The target is a MoaD/ThiS family protein from the Burkholderia cepacia complex.

Target sequence: MLIKMPTVIFPRQLRQFTAGNAKHETKTTAFRTILDEIFALYPGLVGPVALPNGEIQPFIGIFVSGRRVSSEDMSTLSIASDAEVAIISAVAGG

Starting minibinder: PSEEEMRADIKDLVEILKREGQEAAEWVILVRMEYAKNIAGSLEEARDQLKFNILAAEEFYKEGLISKEFYEKQMKELKKLLEETERKIAAQ

Predicted structure:
Amino acid sequence: MLIKMPTVIFPRQLRQFTAGNAKHETKTTAFRTILDEIFALYPGLVGPVALPNGEIQPFIGIFVSGRRVSSEDMSTLSIASDAEVAIISAVAGG
Amino acid sequence: PSEEEMRADIKDLVEILKREGQEAAEWVILVRMEYAKNIAGSLEEARDQLKFNILAAEEFYKEGLISKEFYEKQMKELKKLLEETERKIAAQ
């Protein structure tokens, strides 16, 4: 009955902001809504991952099934229900 | 950060990149290089980021995440930048 929904993967460096959780199962396939979900659930990700205006930090890459999501696509993108959304920081440190 | 700490962080990153593939691995190398060149707040930070990136490129290549051609091209540039940065630190 349940359709598999996308999973967001948090790298170790971000888990201090996600209560230690490595993963988040989403409620939607709309990419913009997925970002809204994780920022609402884990407000501490704002700053490390996003600017105050909601744009993603330049050293943060968000990958859906191995392809980087551009800023132009974020508001309109719908992803596969079995997709993995990986948040990757190119820059080490806290 | 010690080389041991950097290698531990790289191993975690490799596990994520094995799932995401070559595009993500290449993006990490390129963005970290640009960070060291244009954004790092000190020569010492730039040096540390370049050292990390060299170790990451070596491990990504070892793990099959980046091609030989990409690895050799980026490693040449990374080592050049590290040498330049270390000279600037020594001249301070």
């Amino acid at each position: 009955m349940l359709i598999k929904m996308p999973t967001v993967i948090f790298p170790r460096q971000l888990r201090q902001f996600t209560a230690g959780n490595a993963k988040h199962e989403t409620k939607t396939t709309a990419f913009r809504t997925i970002l809204d979900e994780i920022f609402a659930l884990y407000p501490g990700l704002v700053g490390p991952v996003a600017l105050p205006n909601g744009e993603i930090q330049p050293f943060i890459g968000i990958f859906v099934s191995g392809r980087r999501v551009s800023s132009e696509d974020m508001s309109t993108l719908s992803i596969a229900s079995d997709a993995e959304v990986a948040i990757i920081s190119a820059v080490a440190g806290g | 950060p010690s080389e041991e700490e950097m290698r531990a962080d790289i191993k975690d990153l490799v596990e994520i990149l094995k799932r995401e593939g070559q595009e993500a691995a290449e993006w990490v190398i390129l963005v970290r290089m640009e960070y060291a060149k244009n954004i790092a707040g000190s020569l010492e930070e730039a040096r540390d980021q370049l050292k990390f990136n060299i170790l990451a490129a070596e491990e990504f290549y070892k793990e099959g995440l980046i091609s030989k051609e990409f690895y050799e091209k980026q490693m040449k540039e990374l080592k050049k930048l590290l040498e330049e940065t270390e000279r600037k630190i020594a001249a301070q």

All structures and changes in binding described here come from prediction, not from measurement.

The first mutant pairs Ile16Val in the binder's first helix with Arg32Gln in its second, and it ranks better than the starting design. Val16 keeps the contact with target Ile88 but lets go of Pro11. Gln32 preserves the arginine's hydrogen bond to the backbone of target Ala90 while losing Val91, and binder Val28 now touches Ala90. These contacts offer no clear reason for the gain, and neither swap can be credited alone. Both carry forward in the current lead.

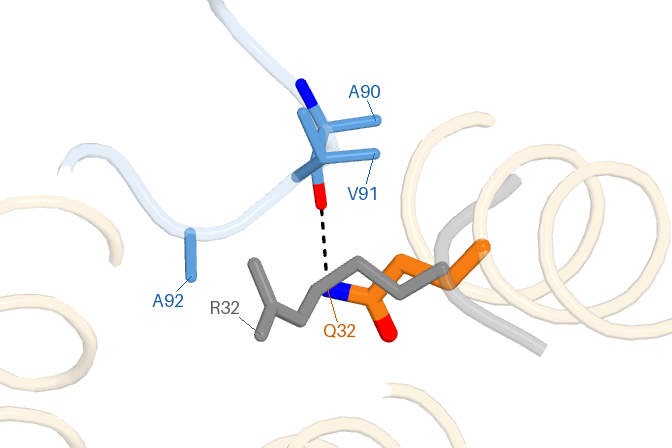
Arg32Gln beside target Ala90, Val91 and Ala92, with the old side chain in gray, the new one in orange and target residues in blue. Only one of the repeated predictions is pictured each time, with dashes for its possible hydrogen bonds; a bond that most other predictions lack is treated as absent in the text.

With Val28Phe, in the second helix, predicted binding is stronger. Valine reaches only target Ala90, whereas the ring also lies against Ile88 and Ser89, and covering more of this largely nonpolar strand may help in this background. The first helix also trades contacts around target Arg12 and Gln13, so the effect may not be purely local. Phe28 joins the current lead.

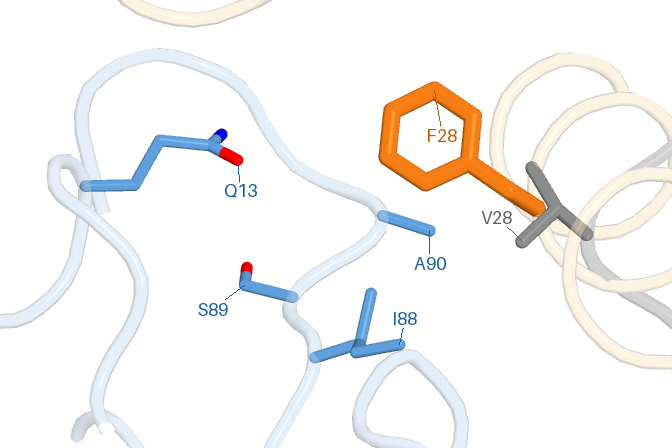
Val28Phe with target Gln13, Ile88, Ser89 and Ala90.

Trp27Leu, one position earlier in the binder, ranks far worse. The tryptophan spreads across target Phe59, Ile60, Gly61, Phe63, Arg68, Ile88 and Ala90, and leucine retains only Phe63 and Arg68. Glycine has no side chain, so Gly61 probably leaves room for a broad, flat ring that leucine cannot fill. The current lead keeps Trp27.

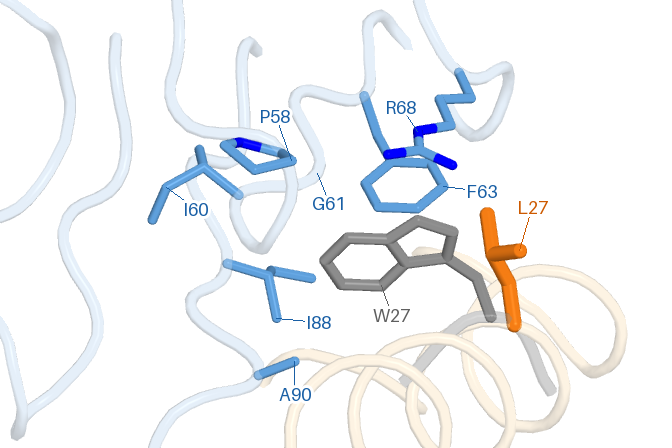
Trp27Leu with target Pro58, Ile60, Gly61, Phe63, Arg68, Ile88 and Ala90.

Combining Leu17Lys, Glu20Ala and Phe52Met makes predicted binding much weaker. Binder Glu20, in the first helix, rests on target Phe63, Gly66 and Ala86 and hydrogen-bonds to the Gly66 backbone; alanine loses the bond and only grazes the surface. Lys17 brings a charged side chain against hydrophobic target Ile88, while Met52, in the third helix, keeps the contact with Ala92. Either of the first two swaps could be costly, but their effects cannot be separated, and all three are dropped.

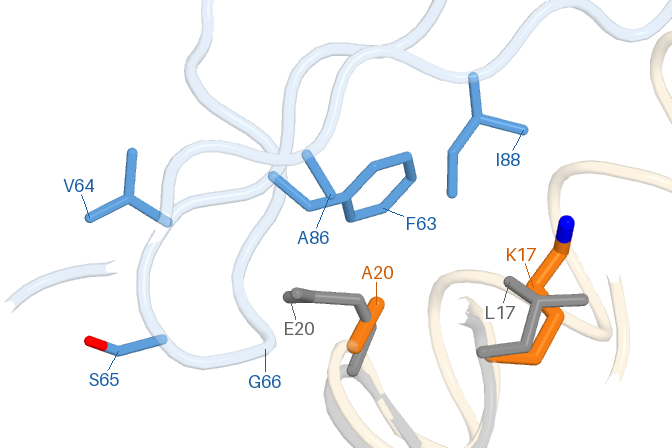
Glu20Ala and Leu17Lys with target Phe63, Val64, Ser65, Gly66, Ala86 and Ile88.

The Trp27Glu mutant ranks far worse than the current lead. Glutamate forms a salt bridge with target Arg68 and still touches Phe63, but leaves the rest of the tryptophan's patch. An ion pair appears to be poor compensation for that much lost nonpolar contact.

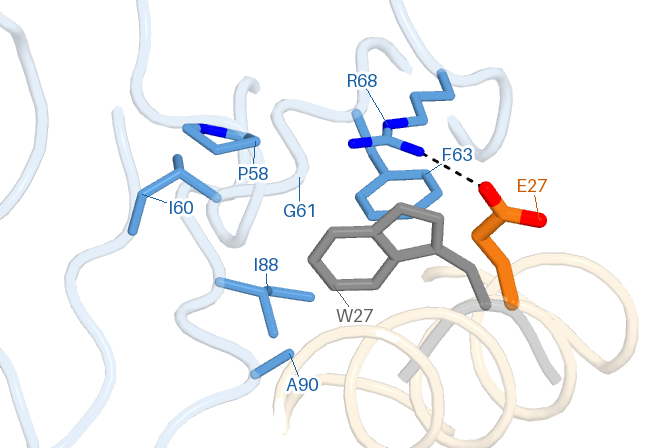
Trp27Glu with target Pro58, Ile60, Gly61, Phe63, Arg68, Ile88 and Ala90.

Predicted binding is much weaker with Gln49Val, in the binder's third helix. Glutamine lies against Val91 and Ala92 in the target's C-terminal tail and hydrogen-bonds to the Ala92 backbone. Valine is shorter, has no polar group and only brushes Ala92. Binder Gln32 also loses its bond to target Ala90, suggesting that the two glutamines hold the tail together. Gln49 stays.

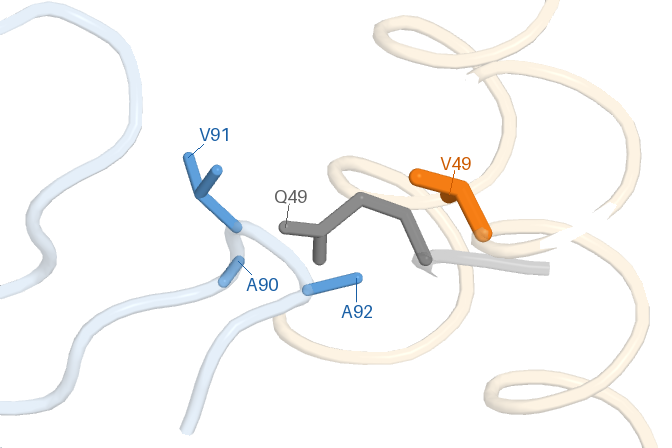
Gln49Val with target Ala90, Val91 and Ala92.

Val31Phe, in the second helix, ranks worse. The ring keeps valine's contacts with target Phe59 and Ala90 and adds Pro58, but binder Phe28 comes away from target Ser89 and binder Ala8 from target Arg12. The extra bulk may push the helix slightly out of place, and the swap is not kept.

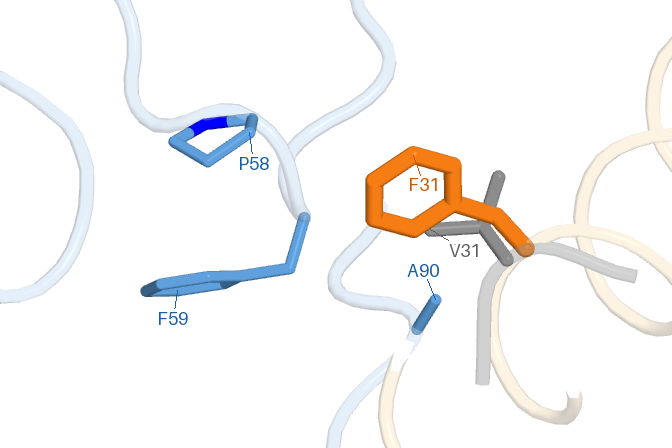
Val31Phe with target Pro58, Phe59 and Ala90.

Swapping Ala8Tyr in the first helix leaves predicted binding about the same. Both side chains rest on target Arg12, and binder Asp9 loses its contact with target Gln13. Tyrosine can stack against arginine, but it finds no new partner here, so the current lead retains alanine.

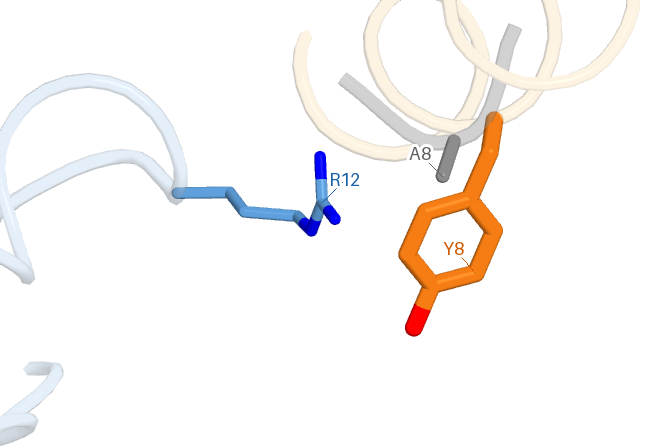
Ala8Tyr with target Arg12.

Glu20Gln ranks better. Glutamine keeps the contacts with target Phe63, Gly66 and Ala86, along with the hydrogen bond to the Gly66 backbone, and adds a bond to target Glu84. In the starting design, binder Glu20 sits close to that same acidic residue. A neutral amide of similar shape probably removes the repulsion while preserving the fit. This mutant becomes the current lead.

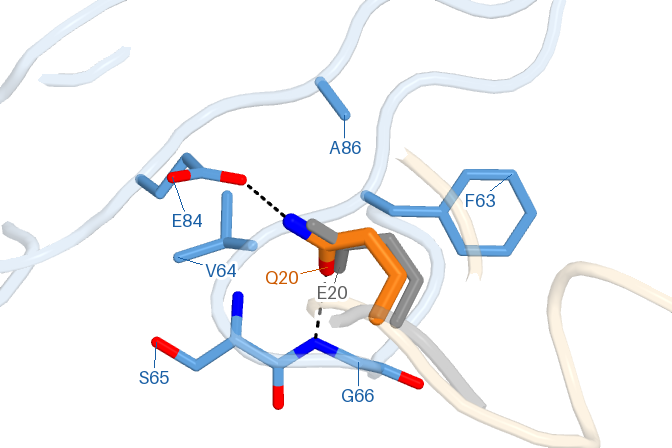
Glu20Gln with target Phe63, Val64, Ser65, Gly66, Glu84 and Ala86.

For Gln49Ala, predicted binding is weaker. Alanine makes only glancing contact with target Ala92, giving up the backbone bond and the contact with Val91. Binder Gln32 now touches Ala92 but again loses its bond to Ala90. The penalty is milder than with valine, though the shared losses point to a need for a long, polar side chain. Gln49 remains.

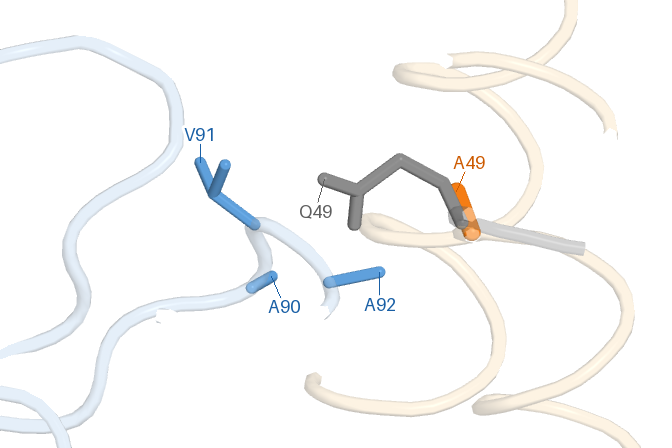
Gln49Ala with target Ala90, Val91 and Ala92.

A mutant carrying Ala24Met and Trp27Tyr ranks far worse. Its position on the target cannot be predicted reliably, so there are no new contacts to interpret. In the current lead, binder Ala24 and Trp27 sit a helical turn apart and both touch target Phe63. Enlarging one while shrinking the other may spoil that shared fit, and neither swap is kept.

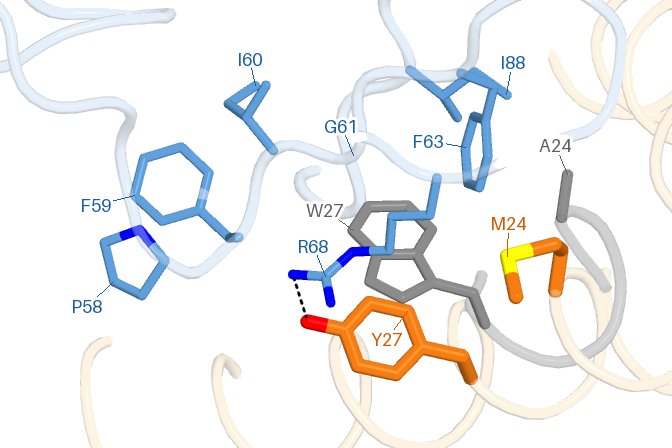
Trp27Tyr and Ala24Met with target Pro58, Phe59, Ile60, Gly61, Phe63, Arg68 and Ile88.

Leu13Gln, Trp27Met and Gln49Phe together give much weaker predicted binding, again without a dependable model of the complex. Binder Leu13 has only marginal contact with target Gln13 and Ile88, but the other swaps remove the broad ring over target Gly61 and the amide that bonds to Ala92. The earlier single swaps make those two the likelier causes. The current lead is unchanged.

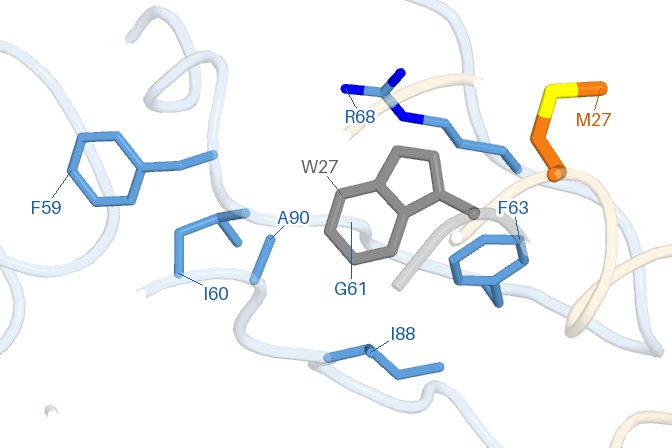
Trp27Met with target Phe59, Ile60, Gly61, Phe63, Arg68, Ile88 and Ala90.

The mutant with Phe28Val, Asn53Ala and Glu83Ala ranks better. Restoring valine gives up target Ile88 and Ser89 and keeps Ala90, while binder Val16 moves from target Ile9 to Ile88 and binder Ile39 reaches target Pro58. Positions 53 and 83, in the binder's third and fourth helices, have no consistent target contact before or after. Alanine favors helices and might steady the fold, but the contacts do not explain the gain and no swap is isolated. All three enter the current lead, so the Phe28 ring is evidently dispensable in this combination.

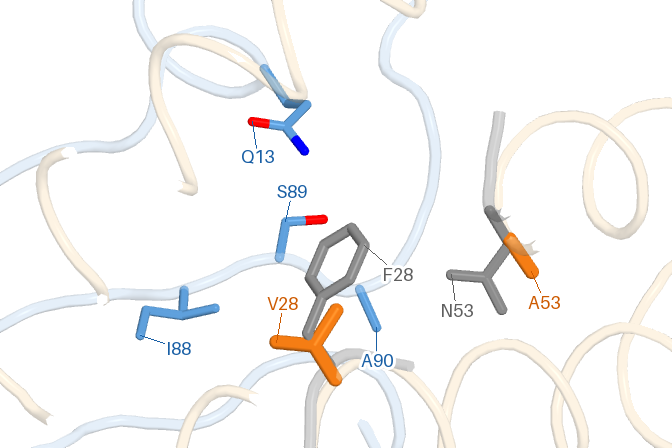
Phe28Val and Asn53Ala with target Gln13, Ile88, Ser89 and Ala90.

Predicted binding becomes much weaker with Ala24Asn and Gln49Ser. Asn24 stays on target Phe63 and gains a hydrogen bond to the Gly66 backbone, but binder Trp27 loses target Phe59 and Ala90. Ser49, although polar, loses the bond to target Ala92 and hardly reaches Val91. Crowding at position 24 and insufficient length at 49 could both contribute, and the pair is set aside.

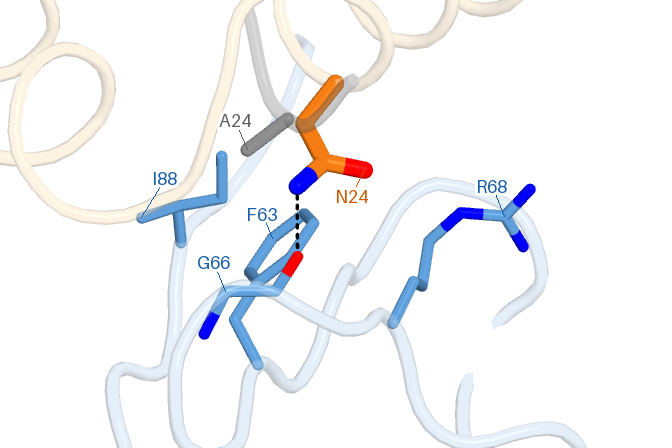
Ala24Asn with target Phe63, Gly66, Arg68 and Ile88.

Leu13Phe with Val31Met ranks far worse. Both cover more of the target: Phe13 settles on Ile88, Ser89 and Ala90, and Met31 adds Pro58 to Phe59 and Ala90. Meanwhile the first helix changes partners, with binder Asp12 gaining a salt bridge to target Arg12, binder Glu5 and Ala8 leaving that arginine, and binder Asp9 leaving target Gln13. As with Val31Phe, added bulk may disturb how the helices sit. Neither swap carries forward.

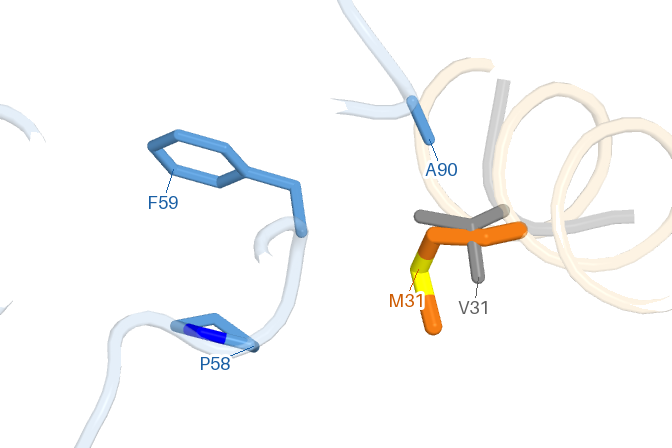
Val31Met with target Pro58, Phe59 and Ala90.

Trp27Phe makes predicted binding weaker. The smaller ring holds target Ile60, Gly61, Phe63 and Arg68 and picks up Ile88, but no longer reaches Phe59 or Ala90. Binder Ile39 and Phe52 also lose target Pro58 and Val91, respectively. The setback is smaller than with leucine or glutamate, consistent with a patch that prefers a flat aromatic group and is best filled by tryptophan, which stays.

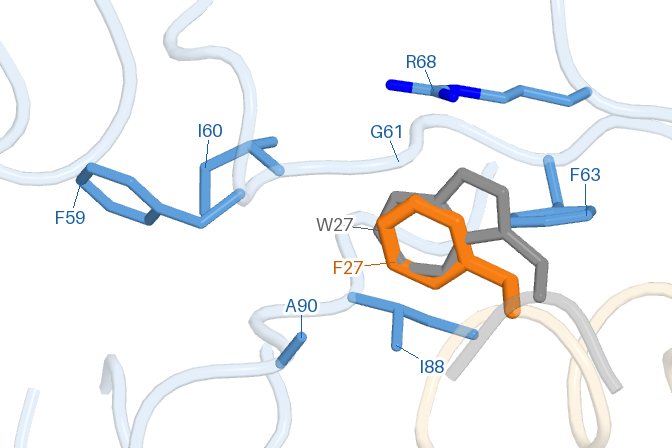
Trp27Phe with target Phe59, Ile60, Gly61, Phe63, Arg68, Ile88 and Ala90.

Glu5Trp, near the binder's N-terminus, ranks about level with the current lead. A salt bridge with target Arg12 gives way to contact with Gly94 at the tip of the target's tail. The two may offset each other, or neither may matter much. Glu5 is retained.

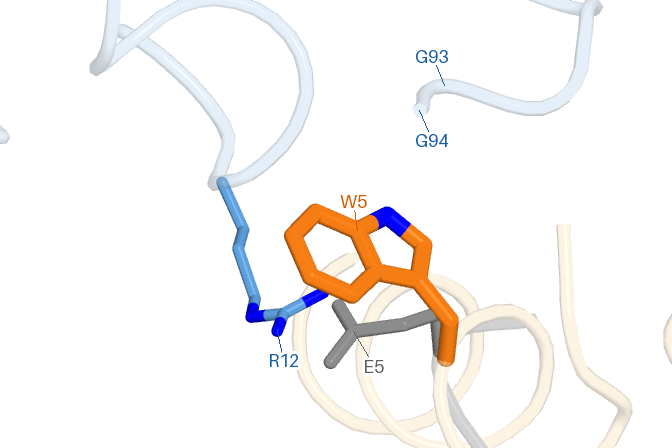
Glu5Trp with target Arg12, Gly93 and Gly94.

With Ala8Ile, Asp9Asn and Ala24Leu, predicted binding is much weaker. Ile8 still rests on target Arg12. Asn9 keeps target Gln13 but loses aspartate's salt bridge to Arg12 and its hydrogen bond to the Gly93 backbone. Leu24 touches target Gly66 as well as Phe63, while binder Gln20 loses Phe63 and Trp27 loses Phe59. Since position 8 tolerates tyrosine in an earlier mutant, the lost charge at 9 and crowding at 24 are the more plausible causes. All three swaps are dropped.

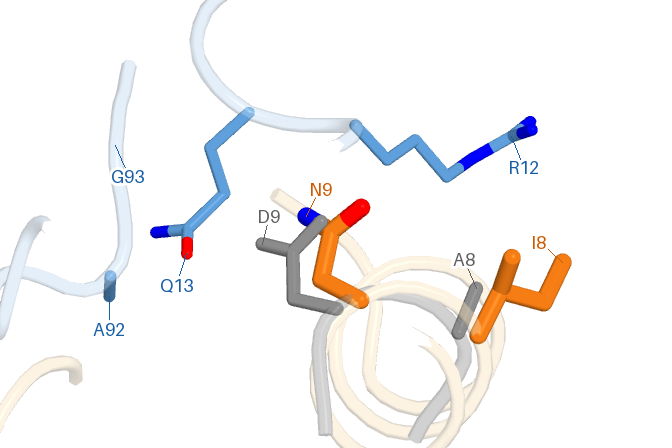
Asp9Asn and Ala8Ile with target Arg12, Gln13, Ala92 and Gly93.

Gln20Val paired with Phe52Asn ranks worse. Val20 touches target Phe63 and Ile88 but gives up Ala86 and Gly66, including the backbone bond. Asn52 has no lasting contact where phenylalanine covers target Val91 and Ala92, and binder Glu5 and Asp9 lose their salt bridges to target Arg12. Either swap could account for the decline, and the current lead stands.

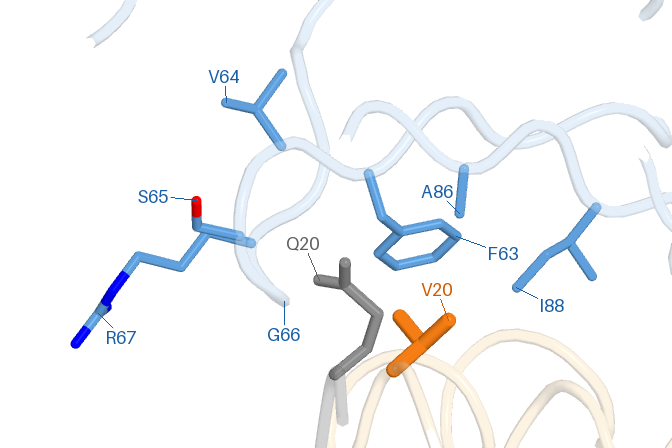
Gln20Val with target Phe63, Val64, Ser65, Gly66, Arg67, Ala86 and Ile88.

The best design overall is the mutant that adds Phe28Val, Asn53Ala and Glu83Ala. It ranks far better than the start and has a confidently predicted interface. With position 28 back at valine, its net swaps are Ile16Val, Glu20Gln, Arg32Gln, Asn53Ala and Glu83Ala.

Final sequence: PSEEEMRADIKDLVEVLKRQGQEAAEWVILVQMEYAKNIAGSLEEARDQLKFAILAAEEFYKEGLISKEFYEKQMKELKKLLAETERKIAAQ

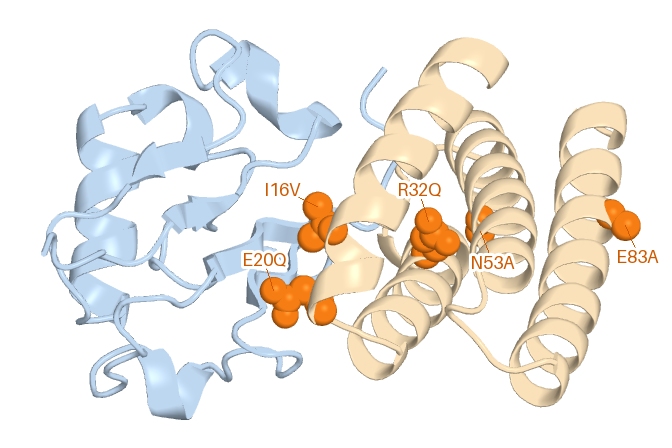
The whole final complex, with the target in pale blue, the binder in pale orange and the side chains that differ from the start as orange spheres.

The predictions favor a binder built around Trp27, whose broad ring covers the target from Phe59 to Phe63 and reaches Arg68 and Ala90. Around it they favor compact nonpolar side chains: Ala24 against target Phe63, Val31 against Phe59 and Ala90, and Val16 against Ile88. Position 28 accepts valine or phenylalanine, depending on the background.

Long, neutral amides are favored where the target exposes its backbone, with binder Gln20 bonding to Gly66, Gln32 to Ala90 and Gln49 to Ala92. The evidence is clearest at 20 and 49, which were swapped singly. Binder Tyr35 and Phe52 supply aromatic cover for target Val91. Acidic binder residues complement the target's charges, Asp9 at Arg12 and Asp12 at Arg15, and binder Arg19 pairs with target Glu84, though none of these pairs is tested in isolation. Binder positions 5 and 8 appear tolerant.

The predictions argue against anything smaller than tryptophan at binder position 27, a short side chain at 49, extra bulk at 31 and a negative charge at 20, near target Glu84. Larger residues at 24 also look unfavorable, although they appear only alongside other swaps. An added contact seems to be worth little if it unsettles the ones already in place.